A helical surface that mixes exposed aromatic rings with charged side chains poses a double problem for a binder, which has to cover the rings without stranding the charges away from water. The site studied here, on a phage protein from Muldoonvirus, was of this kind, and the binder was a 125-residue nanobody (VHH). All structures and binding effects were predicted computationally, and none was measured in the laboratory.

Target sequence: MEILEGIKLRNKTRAELEVHLKEIHRECAARWVDLKDGNFSSVSYAQYQKLKKYHELVKSVLTHKEHTGQR

Starting nanobody sequence: QVQLQESGGGLVQPGGSLRLSCAASGFPVDFGTMGWFRQAPGKEREFVAASYSFEDITNYADSVKGRFTISTDNAKNTVYLQMNSLNSGDTAVYYCAAGPPRLDVGVRPSEYDYWGQGTQVTVSS

Modelled complex:
Amino acid sequence: MEILEGIKLRNKTRAELEVHLKEIHRECAARWVDLKDGNFSSVSYAQYQKLKKYHELVKSVLTHKEHTGQR
Amino acid sequence: QVQLQESGGGLVQPGGSLRLSCAASGFPVDFGTMGWFRQAPGKEREFVAASYSFEDITNYADSVKGRFTISTDNAKNTVYLQMNSLNSGDTAVYYCAAGPPRLDVGVRPSEYDYWGQGTQVTVSS
């Protein structure tokens, strides 16, 4: 999954952003599997925190589009 | 090595309050879904409350809604359950649980991978 800058995110449709949110959740679930497999590390947690921040950004762009009626 | 340890249980009068704590080690509590379950003698383990830290979403069983509050302290890596207006129906062993990040807040015990040992809460009549 590619991490996109804010301007590229704003160019996505609401439907595309919703798909992107599901992809982020899937990547976060994979980090939980690392924990269960005994492979969890500071790198795994850093990746999770990066995904969590990215999710907040994507969600804020989606919410803005919904409030302004953008496609 | 993941460990969850509950504390704060005890004997309380009806209408009283308690705060349960769940200290986690081996993973950060903001990593997944943290939940509280309870089990009274002769009953199945039932859902009480959960926090999905990824989206800052909480869910409560109808029987505790408005009386119980789940919260977290990431600096202490601890999850809390504030229990107010307790009644005899709240008497149970309370369990802290941890499970994967989810799109919905898990209400089934099978959705959680790690469990604490439980702490007894007794509401005397």
């Amino acid at each position: 999954m590619e991490i996109l800058e804010g301007i590229k995110l704003r160019n996505k449709t609401r439907a595309e952003l919703e798909v992107h949110l599901k992809e982020i959740h899937r990547e976060c679930a994979a980090r939980w599997v690392d924990l269960k497999d005994g492979n969890f590390s500071s790198v795994s947690y850093a990746q999770y925190q990066k995904l969590k921040k990215y999710h907040e950004l994507v969600k804020s762009v989606l919410t803005h589009k919904e409030h302004t009626g953008q496609r | 090595q993941v460990q969850l340890q509950e504390s704060g249980g005890g004997l309380v009068q009806p209408g009283g309050s308690l705060r349960l704590s769940c200290a986690a080690s081996g993973f950060p509590v903001d990593f997944g879904t943290m939940g509280w379950f309870r089990q009274a003698p002769g009953k199945e383990r039932e859902f009480v409350a959960a926090s999905y830290s990824f989206e800052d979403i909480t869910n409560y069983a109808d029987s505790v809604k408005g009386r119980f509050t789940i919260s977290t302290d990431n600096a202490k890596n601890t999850v809390y359950l504030q229990m107010n207006s307790l009644n005899s129906g709240d008497t149970a062993v309370y369990y802290c649980a941890a499970g994967p990040p989810r799109l919905d807040v898990g209400v089934r015990p099978s959705e959680y991978d790690y469990w604490g040992q439980g702490t007894q809460v007794t509401v005397s009549s």

Residues were numbered sequentially along each chain, without an antibody scheme. The target presented a hydrophobic patch of Trp32, Leu35, Phe40, Tyr45 and Tyr48, with Cys28, His25, His55 and the lysines at 36, 52 and 59 elsewhere in the site. The nanobody engaged it mainly through its three binding loops, CDR1 to CDR3. Each variant was built from the best design so far, termed the reference, and compared with it. The starting design was the initial reference.

The first variant combined F31K in CDR1 with R102Y in CDR3, and its predicted binding was much weaker. The binder's Phe31 had lain against target Arg31, Trp32, Leu35, Phe40 and Tyr48, whereas Arg102 had only grazed His25. No reliable complex was obtained for the variant. Placing a charged amine among hydrophobic side chains was the likelier cost, although the mutations were not separated.

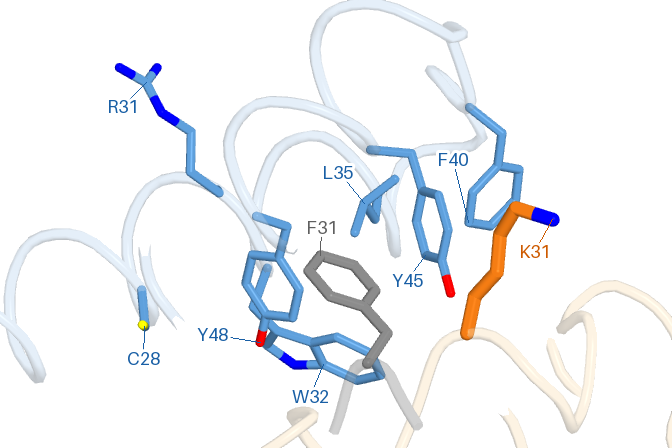
F31K beside target Trp32, Leu35, Phe40 and Tyr48, with the old side chain in gray, the new one in orange and target residues in blue. Throughout, dashed lines are the polar contacts of just the one model drawn; the description keeps to bonds found in a majority of the models.

P28F in CDR1 with Y114S in CDR3 was predicted to bind worse. The new phenylalanine touched the same target residues as the proline, Phe40 and Tyr45. Serine, however, made no lasting contact where Tyr114 had covered target Trp32 and Leu35. The binder's Asp113 gained packing against Trp32, but this apparently could not replace an aromatic ring.

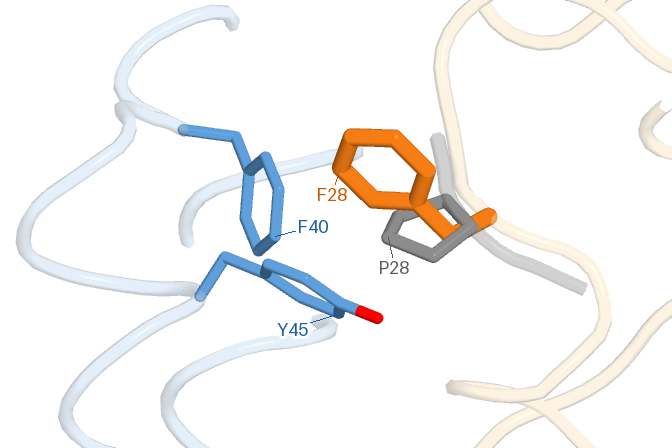
P28F with target Phe40 and Tyr45.

Pairing D30R in CDR1 with D113T in CDR3 was predicted to be strongly deleterious. The binder's Asp30 had hydrogen-bonded to target Tyr45 and Gln49 and formed a salt bridge with Lys52, while Asp113 had bonded to Trp32 and paired with Lys36. The variant's placement was uncertain. Removing both acids and adding a cation probably suited this lysine-bearing surface poorly.

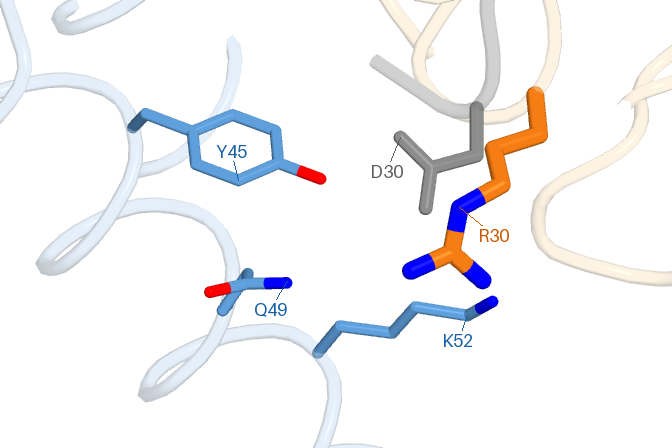
D30R with target Tyr45, Gln49 and Lys52.

With F31D in CDR1 and E55Q in CDR2, the modelled interface deteriorated severely. No dependable binding mode remained. Aspartate would have brought a strongly hydrated charge into the hydrophobic seat of the binder's Phe31. Glutamine could in principle have kept the hydrogen bond from Glu55 to target His55, but not the salt bridge to Lys59.

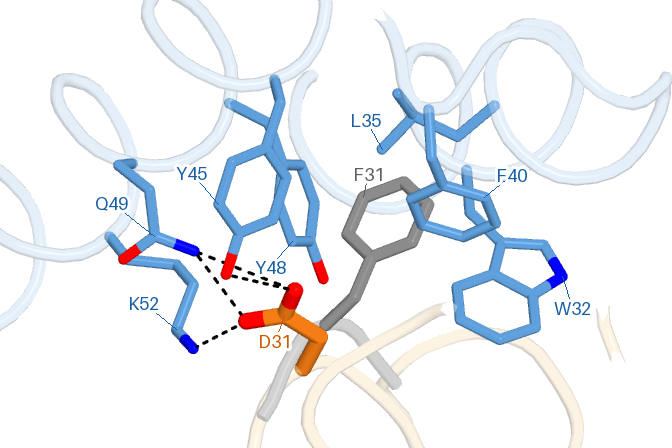
F31D among target Trp32, Leu35, Phe40 and Tyr48.

F27Y in CDR1 together with P101T in CDR3 came out far behind in the prediction. The binder's Phe27 had rested on target Trp32 and Leu35, and Pro101 on Cys28 and Trp32. Both mutations added a hydroxyl at a nonpolar contact, and threonine also relaxed the backbone constraint of proline. Without a trustworthy model, these possible causes could not be distinguished.

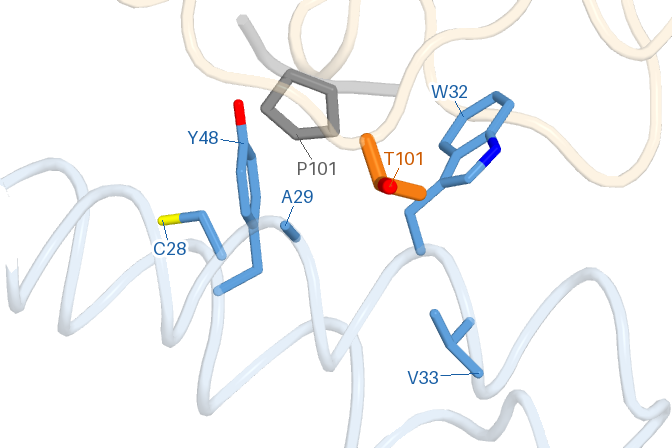
P101T laid onto the earlier design's pose, near target Cys28, Trp32 and Tyr48.

Predicted binding was weaker for F31Y in CDR1 combined with G99A in CDR3. Tyrosine kept most of the phenylalanine's packing and added hydrogen bonds to the target backbone at Cys28, Arg31 and Trp32, but it lost Leu35. Alanine, like the glycine before it, only brushed Trp32. The new bonds may not have repaid the cost of burying a hydroxyl, or the methyl group may have strained CDR3.

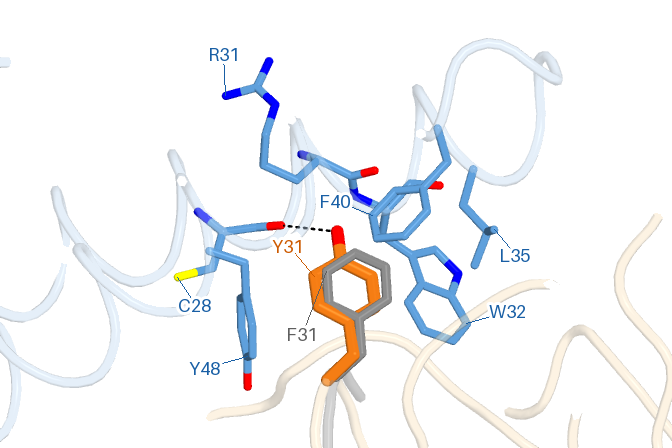
F31Y with target Cys28, Arg31, Trp32 and Leu35.

The variant carrying F54L in CDR2 and P101K in CDR3 was predicted to bind much worse. The binder's Phe54 had spanned target His25, Cys28, Tyr48, Lys52 and His55, and the variant could not be positioned with confidence. Leucine preserved hydrophobic character, whereas lysine replaced a rigid ring beside target Trp32 with a flexible cation, making P101K the more suspect change.

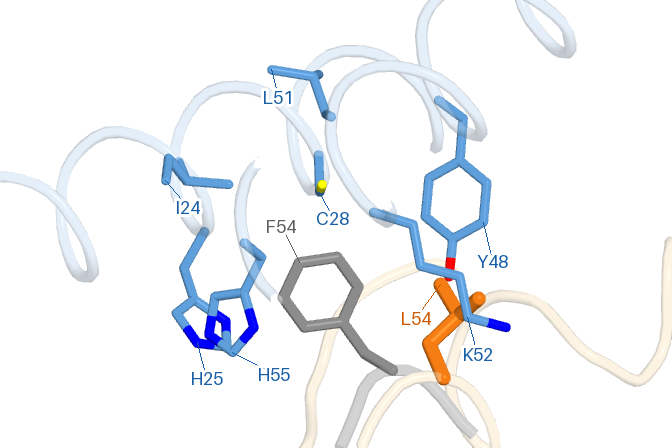
F54L laid onto the earlier design's pose, near target His25, Cys28, Tyr48, Lys52 and His55.

F27V in CDR1 with F54R in CDR2 was predicted to be deleterious. Valine still reached target Trp32 and Leu35. Arginine contacted His55 and bonded through backbone to Lys59, but gave up the packing on His25, Cys28, Tyr48 and Lys52. The binder's Pro28 also lost target Tyr45, and Tyr114 lost Leu35. Polar contacts from position 54 thus seemed a poor exchange for nonpolar cover.

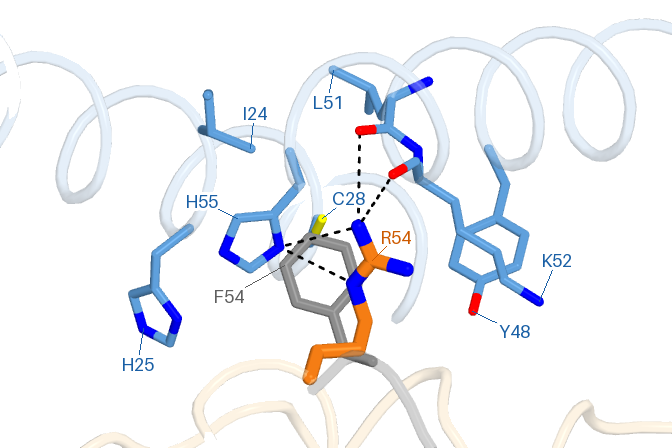
F54R with target Cys28, Tyr48, Lys52 and His55.

When G32M in CDR1 was joined to P100W in CDR3, predicted binding was far weaker. The binder's Gly32 had hardly reached target Trp32, while Pro100 had packed against it. No convincing complex emerged. Two much larger side chains may have crowded the same indole ring, and the loss of proline may have altered the loop.

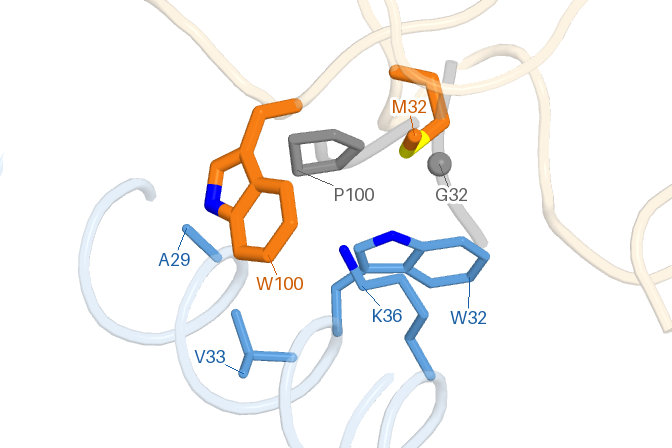
P100W and G32M near target Ala29, Trp32 and Lys36.

The modelled interface deteriorated sharply with D30V in CDR1 and G99W in CDR3. Valine could make none of the aspartate's polar bonds to target Tyr45, Gln49 and Lys52. Tryptophan introduced the largest side chain where glycine, just within reach of target Trp32, had none. Either could have accounted for the absence of a well-defined pose.

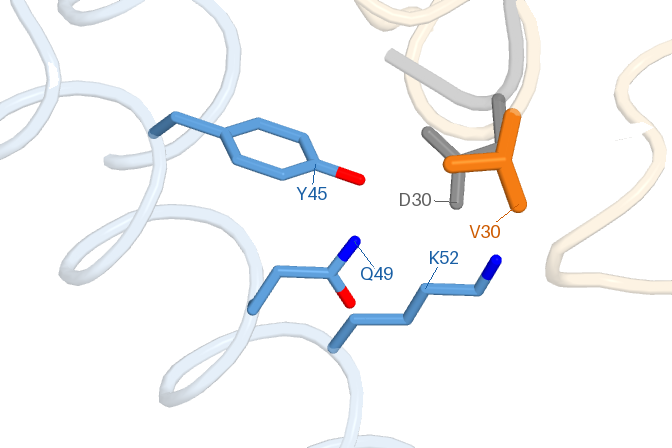
D30V laid onto the earlier design's pose, near target Tyr45, Gln49 and Lys52.

P28F in CDR1, now accompanied by G99Y in CDR3, fell far behind in the prediction. Its orientation on the target was unresolved. Because the earlier P28F variant had kept its contacts with target Phe40 and Tyr45, suspicion fell on tyrosine, which may have lacked room or disturbed a backbone conformation available to glycine.

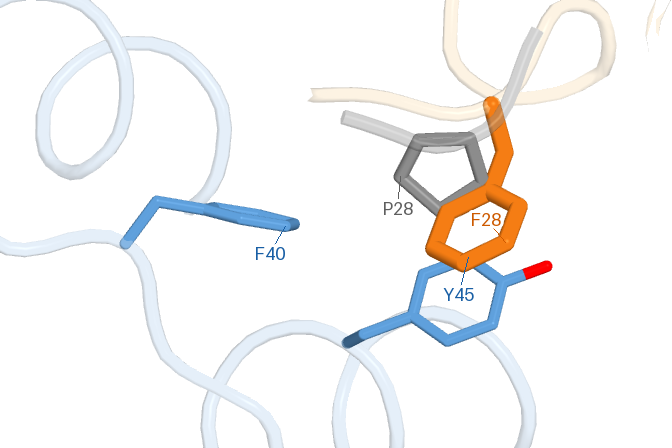
P28F beside target Phe40 and Tyr45.

Two CDR3 mutations, P100Y and L103Q, were together predicted to be highly deleterious. The binder's Pro100 had packed on target Trp32 and Leu103 on His25, and the variant yielded no credible arrangement. As with P100W, an aromatic ring might have fitted poorly in place of the compact proline, although glutamine also made the His25 contact site more polar.

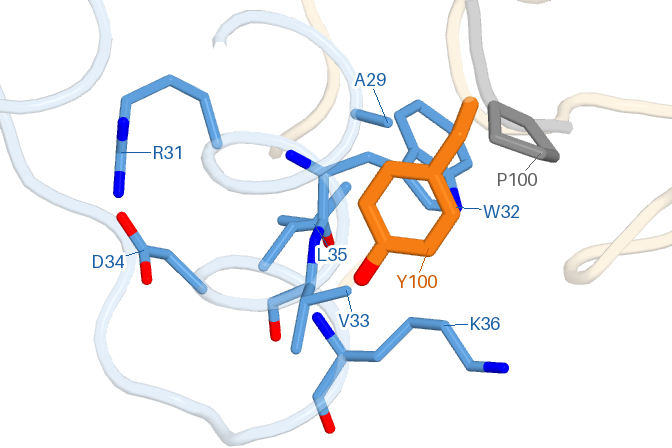
P100Y laid onto the earlier design's pose, near target Ala29, Trp32 and Lys36.

G32Q in CDR1 with F54A in CDR2 came out behind in the prediction. Glutamine packed on target Trp32 and hydrogen-bonded to Tyr48, but alanine retained only a faint contact with His55. The binder's Phe31 exchanged target Arg31 and Trp32 for Cys28 and Lys52, Phe27 lost Leu35, and Asp30 gained packing on Lys52. The vacancy at position 54 and the rearranged CDR1 contacts plausibly outweighed the gains.

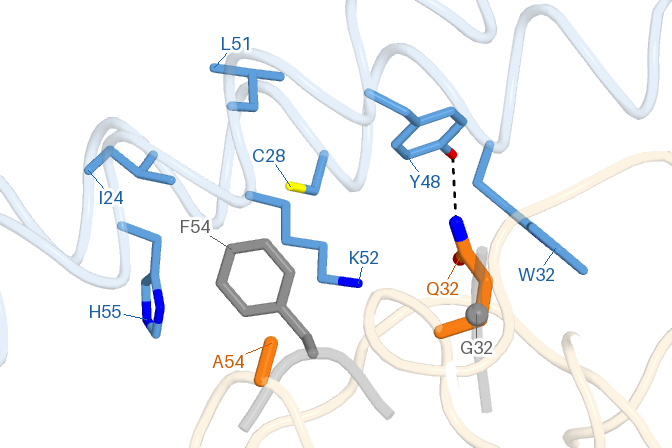
F54A and G32Q with target Cys28, Trp32, Tyr48 and His55.

A98Y and P101K, both in CDR3, were predicted to bind far worse as a pair. The binder's Ala98 had made only marginal contact with target Trp32, and the variant had no reliable pose. This second loss involving P101K was consistent with a preference for proline there, although a tyrosine at the base of the loop could itself have been disruptive.

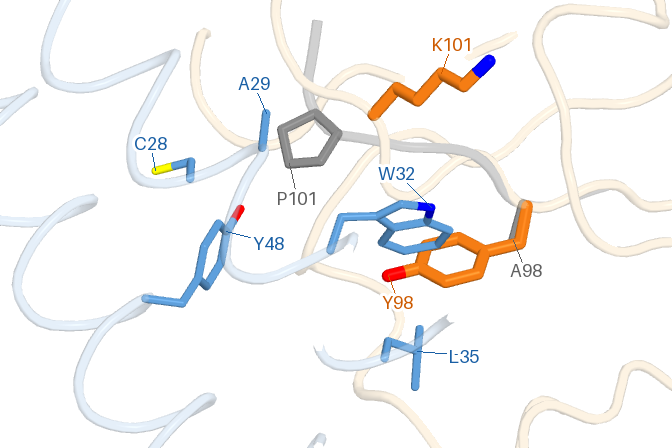
P101K and A98Y laid onto the earlier design's pose, near target Cys28, Trp32 and Leu35.

Predicted binding was much weaker with G99R and P101A in CDR3. The model gave no settled position from which to read new contacts. Alanine is small and nonpolar, but lacks the ring with which the binder's Pro101 had met target Cys28 and Trp32. Arginine added both bulk and charge at the former glycine.

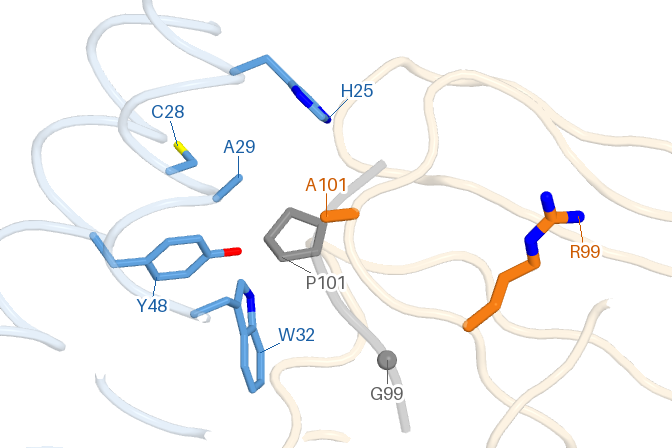
P101A and G99R near target His25, Cys28 and Trp32.

With D30T and G32P, both in CDR1, the modelled interface improved. Threonine kept the hydrogen bond to target Tyr45 while giving up Gln49 and Lys52, and proline packed on Trp32 where glycine had only skimmed it. The binder's Phe31 extended to Tyr45, though Pro101 lost Cys28. Asp56 in CDR2 took over the salt bridge to target Lys52, despite lying near the like-charged Glu56. Proline may have filled a small gap and stiffened the loop, but neither mutation was tested alone. Both were carried forward in the new reference.

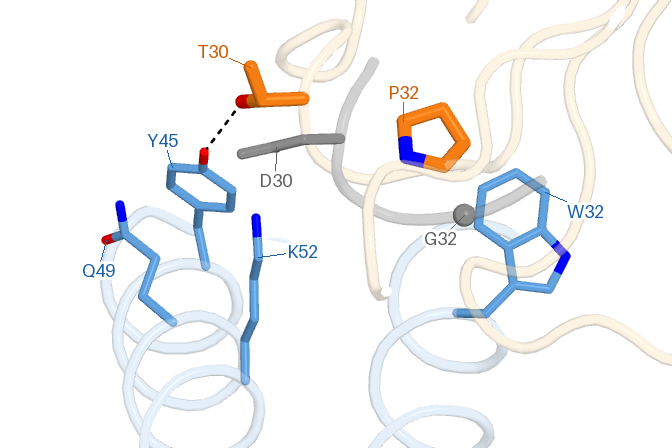
D30T and G32P with target Trp32, Tyr45, Gln49 and Lys52.

On this background, P28I in CDR1 with G99N in CDR3 was predicted to be severely deleterious. The binder's Pro28 had packed on target Phe40 and Tyr45, and the variant could not be placed reliably. Isoleucine remained hydrophobic but could have changed the loop's shape, while asparagine added to the pattern of losses whenever Gly99 was replaced.

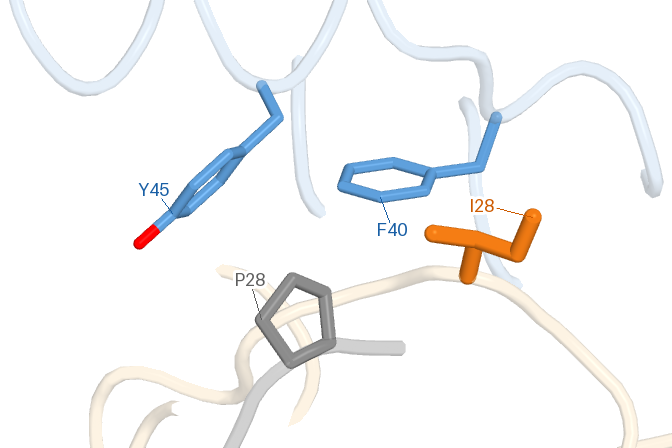
P28I laid onto the earlier design's pose, near target Phe40 and Tyr45.

F31Y in CDR1 with D56N in CDR2 came out far behind in the prediction. Tyrosine again bonded to the target backbone, but lost Leu35, Tyr45 and the backbone bond to Tyr48. Asparagine made no persistent contact, removing the Lys52 salt bridge along with the proximity to target Glu56. The binder's Tyr52 and Glu55 gained hydrogen bonds to His25 and His55, respectively, but Pro28 lost Phe40, Thr30 lost Tyr45, and Ser53 lost its backbone bond to Lys52. Poorer packing and an unpaired lysine probably both contributed.

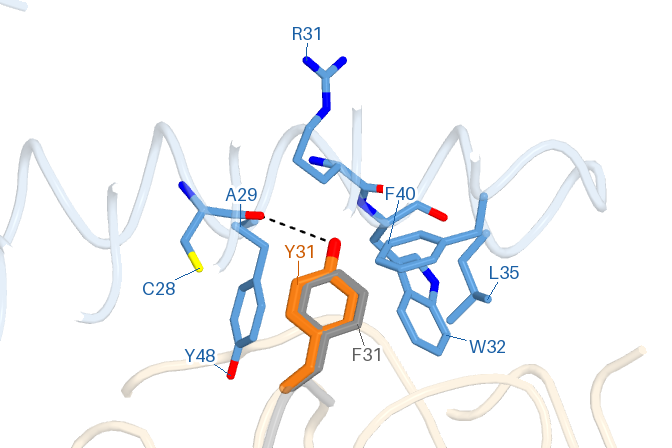
F31Y, with the old binder laid onto the new pose, near target Cys28, Arg31, Trp32 and Leu35.

F54L in CDR2 combined with R102Y in CDR3 was predicted to bind better. Leucine kept the packing on target Cys28, Lys52 and His55, released His25, and met Tyr48 through a backbone hydrogen bond instead of packing. Tyrosine covered His25, Cys28 and Ala29, where arginine had reached only His25. The two appeared to share this surface effectively, although their contributions were not isolated. Each had appeared in a much poorer variant, which suggested that the earlier partners, P101K and F31K, or the earlier CDR1 sequence had been responsible. Both mutations were retained.

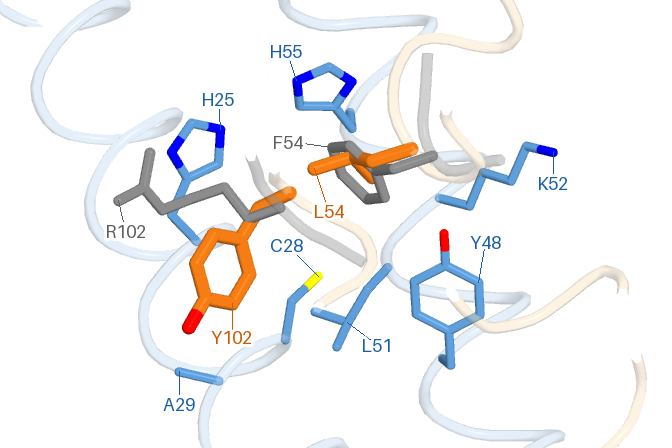
F54L and R102Y with target His25, Cys28, Ala29, Lys52 and His55.

The best design overall therefore carried D30T, G32P, F54L and R102Y. Its predicted binding was much stronger than that of the starting nanobody, and its interface was modelled with confidence.

Final nanobody sequence: QVQLQESGGGLVQPGGSLRLSCAASGFPVTFPTMGWFRQAPGKEREFVAASYSLEDITNYADSVKGRFTISTDNAKNTVYLQMNSLNSGDTAVYYCAAGPPYLDVGVRPSEYDYWGQGTQVTVSS

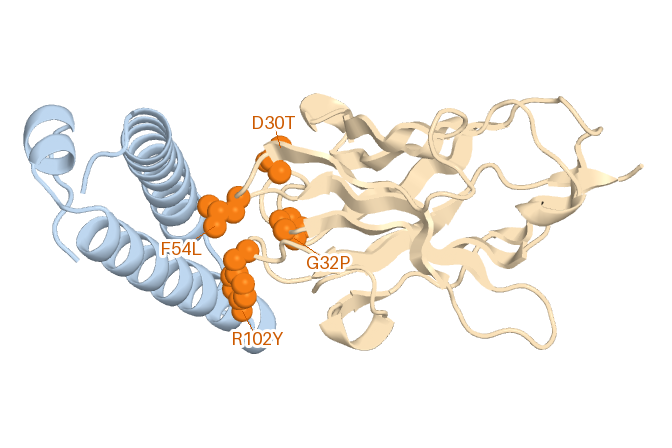
The whole final complex, with the target in pale blue, the binder in pale orange and side chains that differ from the start as orange spheres.

Taken together, the predictions favored close nonpolar cover of the target's aromatic patch. The binder's Phe31 lay at its center, supported by Phe27, Pro28 and Tyr114, while compact prolines at 32, 100 and 101 packed against target Trp32. Toward Cys28, the preferred arrangement was a substantial hydrophobic residue at binder position 54 alongside an aromatic ring at 102. Polar groups were favored at the margins, where Thr30 bonded to target Tyr45, Asp113 bonded to Trp32 beside Lys36, and Glu55 and Asp56 paired with Lys59 and Lys52.

The predictions disfavored variants with a charge or hydroxyl at binder position 31, alanine or arginine at 54, serine at 114, or any tested replacement of Gly99, Pro100 or Pro101. They also disfavored those that left the target's lysines without their acidic partners. Because all mutations were made in pairs, these preferences remained inferences, but they consistently pointed to snug hydrophobic packing bordered by complementary polar contacts.